# Shaping a minibinder against an EspG family protein

The target is an ESAT-6 protein secretion system EspG family protein from Thermomonosporaceae.

Target sequence: MPRLPVLLEPTVHPMTDSPRDRVATYLARQRALYVPSVITEAGELLADLLAVAERHGVPPTAEAAGWLVTAAAESVSERHGRRPEPERTAAQARPLIDALTSECVRRGLTTAPARHGGGWDVAVEPVPGGRTWGPARTGLVVRIYADADWHVMVDQRRTRTFTIYAPATPAGAIEVAALLDDIMRGHATNPFADRPI

Starting binder sequence: SRLREVVQAIVARGPEGARERIRELLEDVPEEERDELEEEALDRLEAAARAPLRLLRIVREEEPELWRRRRDFFERMERKARAIVRARR

Co-folded model of the target and the binder:
């Protein structure tokens, strides 16, 4: 687990943060990546829970509020990280890969198909003038599996793989591409810096 | 404050293996204090899980439309909160 979740310090400022901001702060500390629509969905769920608590006079303690944040976050993680049943076919994967590739190209990222036996890949090449760390220097690979959704691999040996929680739809692929764009250009905090030794 | 940090770390991860994880988080505490802190952490975790259970009962009884609309979420939340309470014994 990351250091402490922000909600373990419910002192001065968490009470004024919106439900979406509370969830976003929590999710930023997880060892996975979340696209904006999933963060918004979790924030709406947390808002619903807090509204019920207020309407019925059961305000949460700091610990219970932390529980509600984790419950909302886990709900969207389970919904968007859940493996398809039955397994995804190539015909079902193609629209997702095409949408991802098209949006990456529209953003000026260089992509190439990647080969493997377990799913469908898009390799994203280094960005000239980008930051010199990790994926921005060496490129990355995004994969959809037959039995799982979006993942990012920080090298072609697949030794460091991270889940991307995003809808398994063309619209979700667009959000994944935007996230990759931020990572590759160094605009986002390095999401891979907290890996184990 | 240490106790609060431990409880929130378990809340953030989920209830599976909560006792073992609490022991790990208390490894740097003097041995003679660990058992008492562990039991206190479990008591707080149980208390923190009871608020979701009370809220779920309220939703089921007073907000049936909301319950129906988000049934999978509420049932999953209930299962997890009950698991924490059961882990306390």

All structures and binding outcomes here are computed predictions, and none has been tested by experiment.

## Around target E63, W67 and E74

The first design makes the change R44->I on the binder, and its predicted affinity decreases relative to the starting sequence. R44, in binder helix 3, forms a salt bridge with target E63. Isoleucine has no charge to offer that carboxylate, which may explain the loss, although the variant cannot be placed reliably enough to read its contacts. The starting sequence remains the current lead.

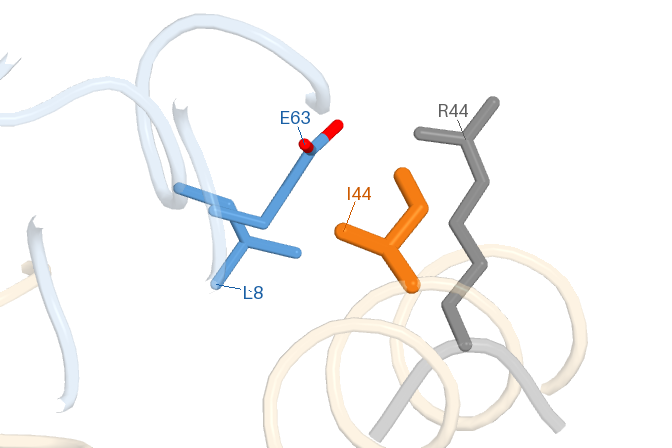
R44->I near target L8 and E63, with the old side chain in gray, the new one in orange and target residues in blue. Each close-up shows one of several predicted models, with close polar atoms joined by dashes; the text follows the consensus of the predictions, so the two can differ.

Judged against the current lead, a design combining A12->S, K80->R and A81->K has a predicted hold that is neither firmer nor looser. In helix 5, arginine at 80 preserves the lysine's contact with target W67 and its salt bridge to target E74. Position 81 loses touch with W67, and loop position 12 gives up its backbone hydrogen bond to target Y26. These effects may be small or may cancel, and none of the changes is kept.

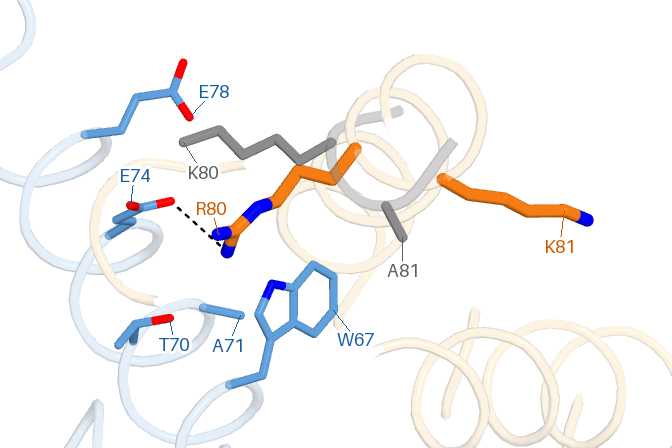
K80->R and A81->K beside target W67, T70, A71, E74 and E78.

The change Q8->H makes no appreciable difference to predicted complex formation. In helix 1, the glutamine only grazes target P5 and L8, and the histidine finds no lasting partner. With apparently little at stake here, the current lead keeps Q8.

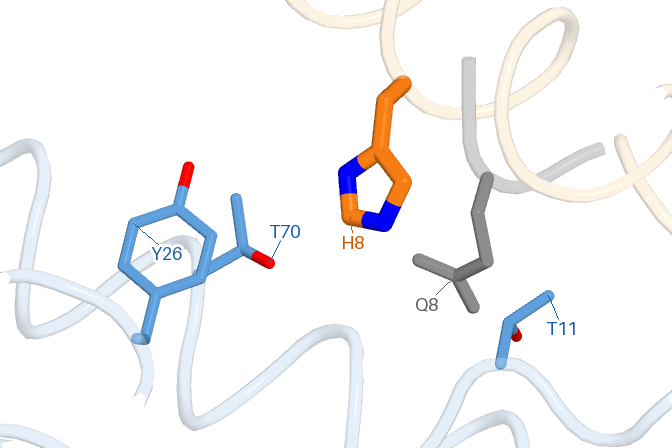
Q8->H near target T11, Y26 and T70, with the old binder laid onto the new pose.

With I84->Y, predicted affinity roughly matches that of the current lead. Both side chains reach from helix 5 to rest against target W67. The larger aromatic ring recruits no further partner, which suggests that isoleucine already supplies what this spot can use, and I84 stays.

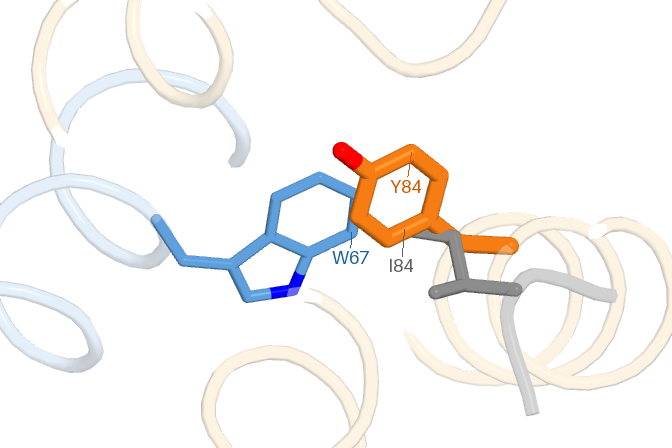
I84->Y beside target W67.

The R76->H design is also expected to hold the target about as firmly as the current lead. In helix 5, the arginine's salt bridge to target E78 gives way to a hydrogen bond from histidine to target E74. One polar interaction seems to substitute for another along this acidic stretch, and the change is not adopted.

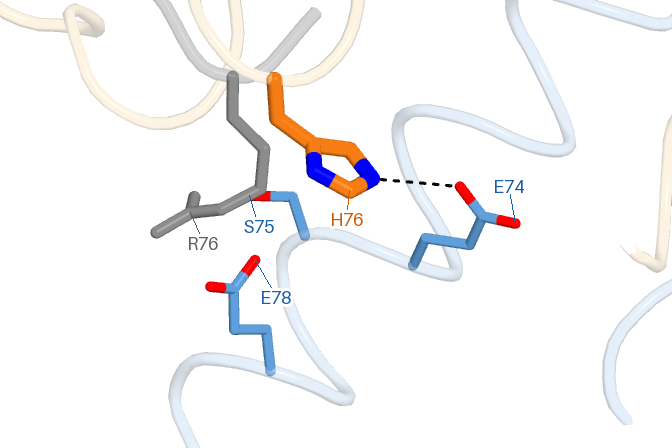
R76->H beside target E74, S75 and E78.

## The loop after helix 1 and the E63 region

The change A12->G brings a gain in predicted complex formation. Alanine in this binder loop lies against target Y26 and hydrogen-bonds to it through the backbone, whereas glycine only brushes target W67, T70, A71 and E74. The binder settles differently, bringing its own E63 against target V52 and drawing its F73 away from target L49 and A71.

These contacts do not clearly explain the gain. Glycine permits backbone angles that are unfavorable for alanine and serine, so it may let the loop seat more comfortably. This design becomes the current lead.

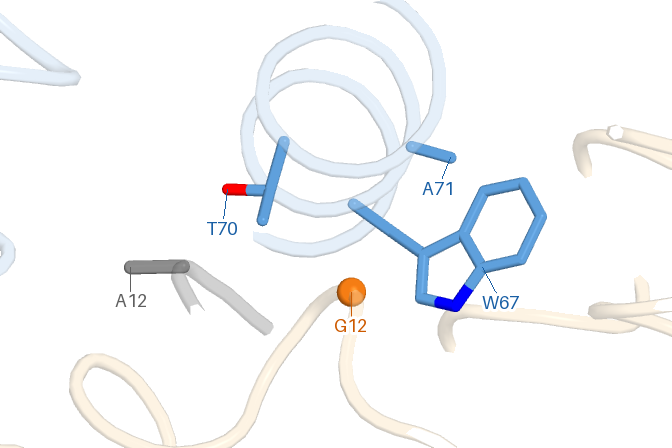
A12->G near target W67, T70 and A71, with the old binder laid onto the new pose.

Applied to this new background, R44->I again lowers predicted affinity. The salt bridge to target E63 disappears, and the isoleucine makes no persistent contact. Binder R54 reaches target V58, but this evidently does not compensate, and R44 is retained.

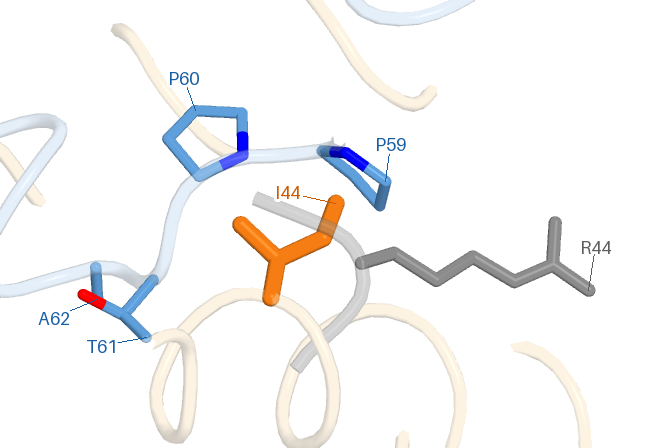
R44->I near target P59, P60, T61 and A62, with the old binder laid onto the new pose.

Compared with the current lead, the design carrying Q8->M and R70->M has a far looser predicted hold. M8 meets target P10 as the binder repositions. In the loop before helix 5, M70 preserves the arginine's contact with target L45 but cannot form its salt bridge to target D48. Binder P52 and L55 also lose target L68 and L49, respectively. The lost charge pair may contribute, but the two changes cannot be separated, and both are dropped.

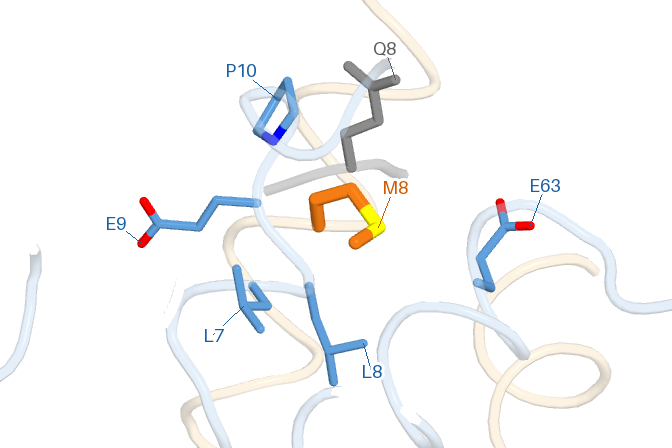
Q8->M near target L7, L8, E9, P10 and E63, with the old binder laid onto the new pose.

Reversing the charge with R44->E results in a loss in predicted complex formation. Glutamate cannot pair with the equally acidic target E63 and finds no other stable partner, and the binder moves. Since a nonpolar and an acidic replacement both fall short, the positive charge is probably what matters at 44. The current lead is unchanged.

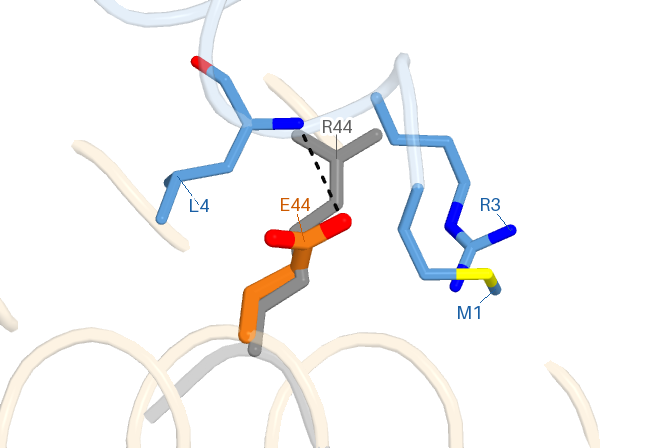
R44->E near target M1, R3 and L4, with the old binder laid onto the new pose.

A design with V11->F and L25->I shows greatly decreased predicted affinity. In the current lead, binder V11 nestles against target Y26, G66 and W67, while phenylalanine makes no lasting contact. The binder slides so that position 25 in helix 2, previously unengaged, meets target R22 and Y26, and the bridge from binder R44 to target E63 breaks. The ring may be too bulky for the valine's site, though its effect is not isolated. Neither change is kept.

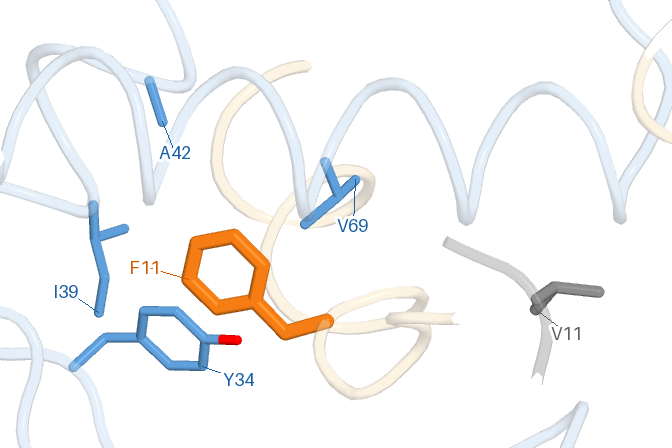
V11->F with target Y34, I39, A42 and V69, the old binder being laid onto the new pose.

## The nonpolar surface from target L45 to L68

Measured against the current lead in the model, P52->I gives a firmer predicted hold. Proline at this helix 3 position touches target W67 and L68, and isoleucine keeps both while extending to target A64. Binder L45 and A49 also close in on W67, although binder L55 loses target L49 and V52. The branched hydrocarbon probably fills this nonpolar patch more fully, and removing proline may let the helix adjust. The design becomes the current lead.

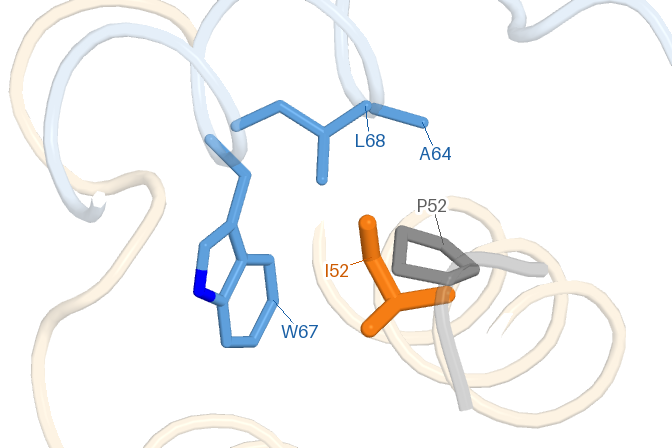
P52->I against target A64, W67 and L68.

Together, S1->M, R69->K and F73->S yield a gain in predicted complex formation. Position 1 stays clear of the target. In helix 4, K69 gives up the arginine's salt bridge to target D48, while binder R70 regains a bridge to that residue and binder E63 hydrogen-bonds to target H56. In helix 5, serine surrenders most of the phenylalanine's broad contact with target L45, L49, A71, A72 and S75.

An improvement despite so much lost packing is not readily explained by the contacts, and no single change can be credited. All three pass into the current lead.

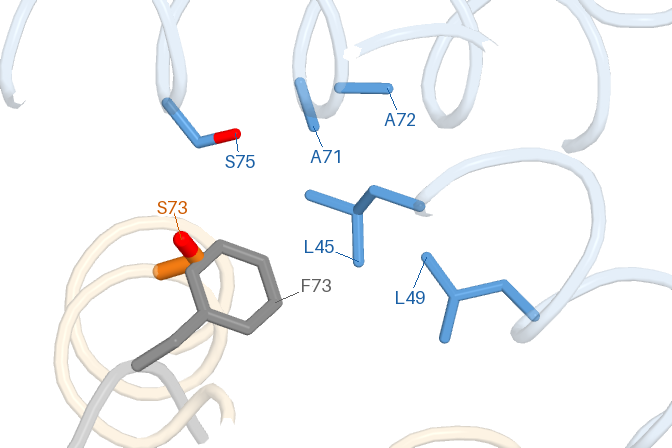
F73->S beside target L45, L49, A71, A72 and S75.

Combining L3->D, R44->L and I58->E sharply decreases predicted affinity. Leucine at 44 still touches target E63 but cannot form a salt bridge, and D3 in helix 1 brings a negative charge close to that same glutamate. In helix 3, E58 loses the isoleucine's snug fit against target H56 and V58, and the binder is displaced. Each change is a plausible liability, and the set is discarded.

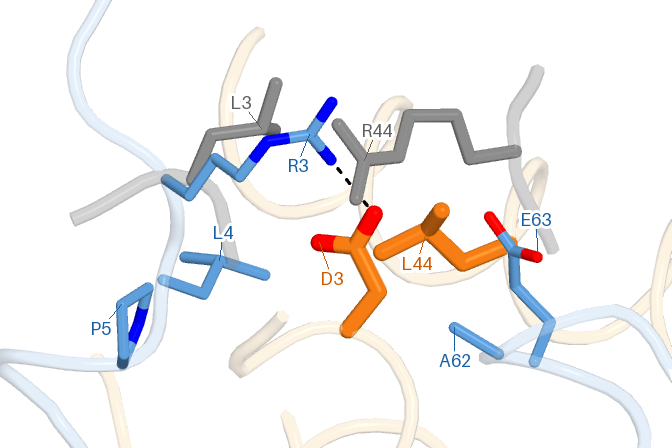
R44->L and L3->D near target R3, L4, P5, A62 and E63.

Relative to the current lead, the design with I52->K and D72->E is predicted to hold the target more loosely. Position 72 in helix 5 keeps its salt bridge to target R82. Lysine at 52, however, only skims target L68 and A71, abandoning the isoleucine's seat on target A64, W67 and L68 as the binder moves. A charged group on this nonpolar patch is the likelier cause, and neither change is retained.

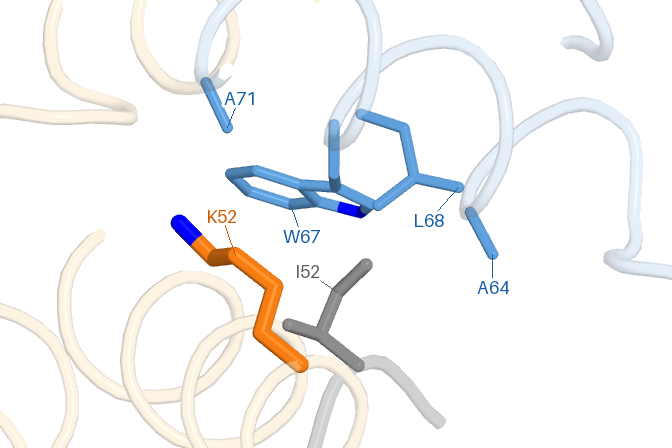
I52->K near target A64, W67, L68 and A71.

The changes A48->D, R70->K and S73->T together cause a loss in predicted complex formation. In helix 3, position 48 leaves target E63 for target W67, perhaps because the two carboxylates repel. K70 maintains the bridge to target D48 but lets go of target L45, which T73 now touches. The binder's placement alters, and its V11 loses target G66 and W67. Responsibility cannot be apportioned, and the current lead stands.

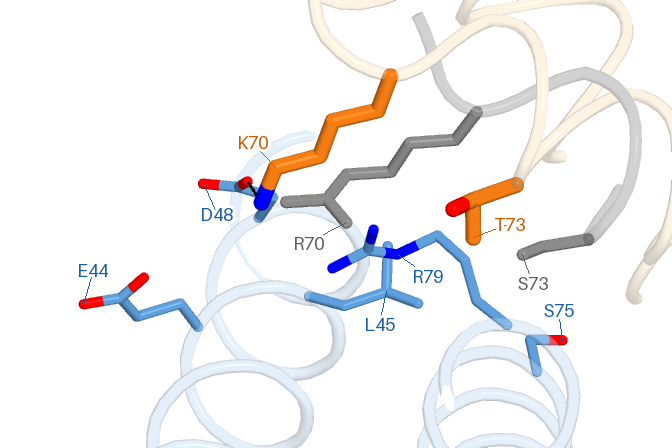
R70->K and S73->T near target E44, L45, D48, S75 and R79.

## Target L49 and its neighbors

The design with L55->Y and S73->F has increased predicted affinity. In helix 3, tyrosine preserves the leucine's contacts with target L49, V52, A53 and L68 and adds a hydrogen bond to the backbone of L49. The restored phenylalanine covers target L45, L49, A71 and S75. Binder V11 gains a backbone hydrogen bond to target T70, while binder R70 loses its bridge to target D48.

The two rings plausibly bury the surface around L49 more completely, but their contributions are not separated, and an earlier design improved without F73. Both changes enter the current lead.

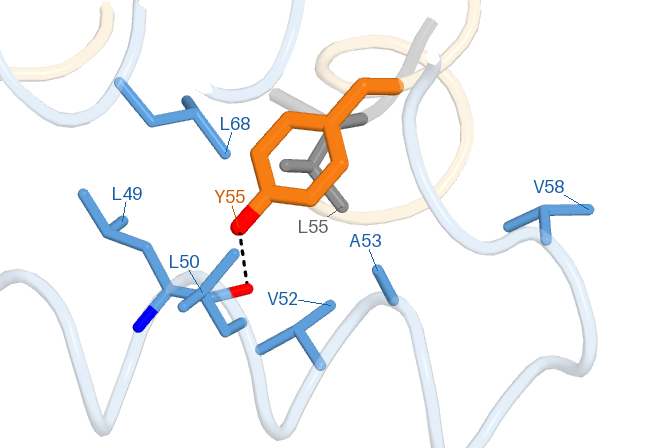
L55->Y among target L49, L50, V52, A53, V58 and L68.

Judged against that lead, V11->N, R44->M and Y55->E give a much looser predicted hold. Asparagine loses the valine's close fit with target E63, G66 and W67 and its backbone hydrogen bond to target T70. Methionine cannot bridge to target E63, and glutamate abandons the nonpolar surface around target L49. The binder adopts a different placement altogether, probably because several anchors go at once, and the changes are set aside.

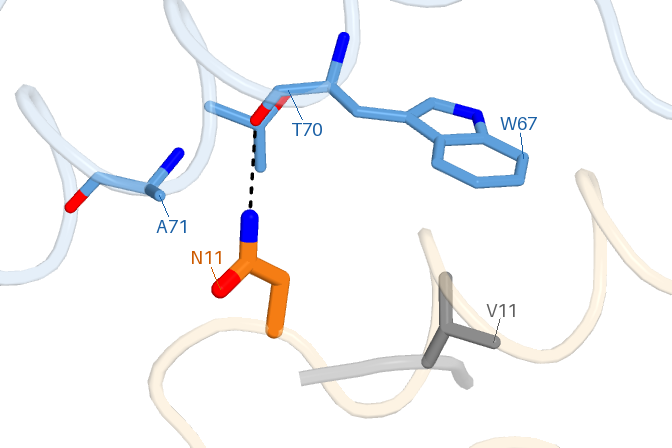
V11->N near target W67, T70 and A71, with the old binder laid onto the new pose.

## The interface as a whole

The best design overall is the one that introduces Y55 and restores F73. It differs from the start by S1->M, A12->G, P52->I, L55->Y and R69->K. Its predicted binding is far better than the starting sequence's, and its interface is modelled with confidence.

Final binder sequence: MRLREVVQAIVGRGPEGARERIRELLEDVPEEERDELEEEALDRLEAAARAILRYLRIVREEEPELWRKRRDFFERMERKARAIVRARR

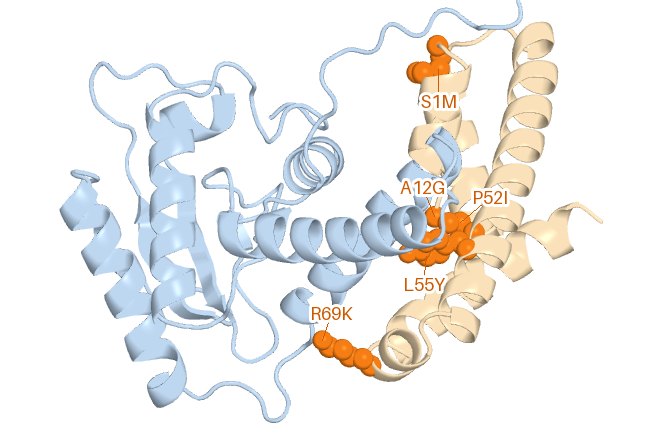
The final complex, with the target in pale blue, the binder in pale orange and side chains that differ from the start as orange spheres.

The predictions favor a binder that covers the nonpolar surface of the target's helices. Target W67 is central, surrounded by binder V11, L45, A48, A49, I52, M77, A81 and I84. Position 52 is best served by a branched hydrophobic side chain that also reaches target A64 and L68. Around target L49, the favored arrangement has tyrosine at 55, combining packing with a backbone hydrogen bond, alongside F73 and F74, although the case for F73 itself is mixed. The loop after helix 1 does best with compact valine at 11 and glycine at 12.

At the rim, the clearest preference is for arginine at binder position 44, opposite target E63. Binder R76 and K80 pair with target E78 and E74, and both positions appear to tolerate related polar residues. Binder I58, E62 and E63 gather around target H56.

The predictions argue most directly against removing or reversing the charge at 44. On the less certain evidence of combined changes, they also disfavor charged residues at 52, 55 or 58, bulky or polar replacements for V11, and acidic side chains close to target E63.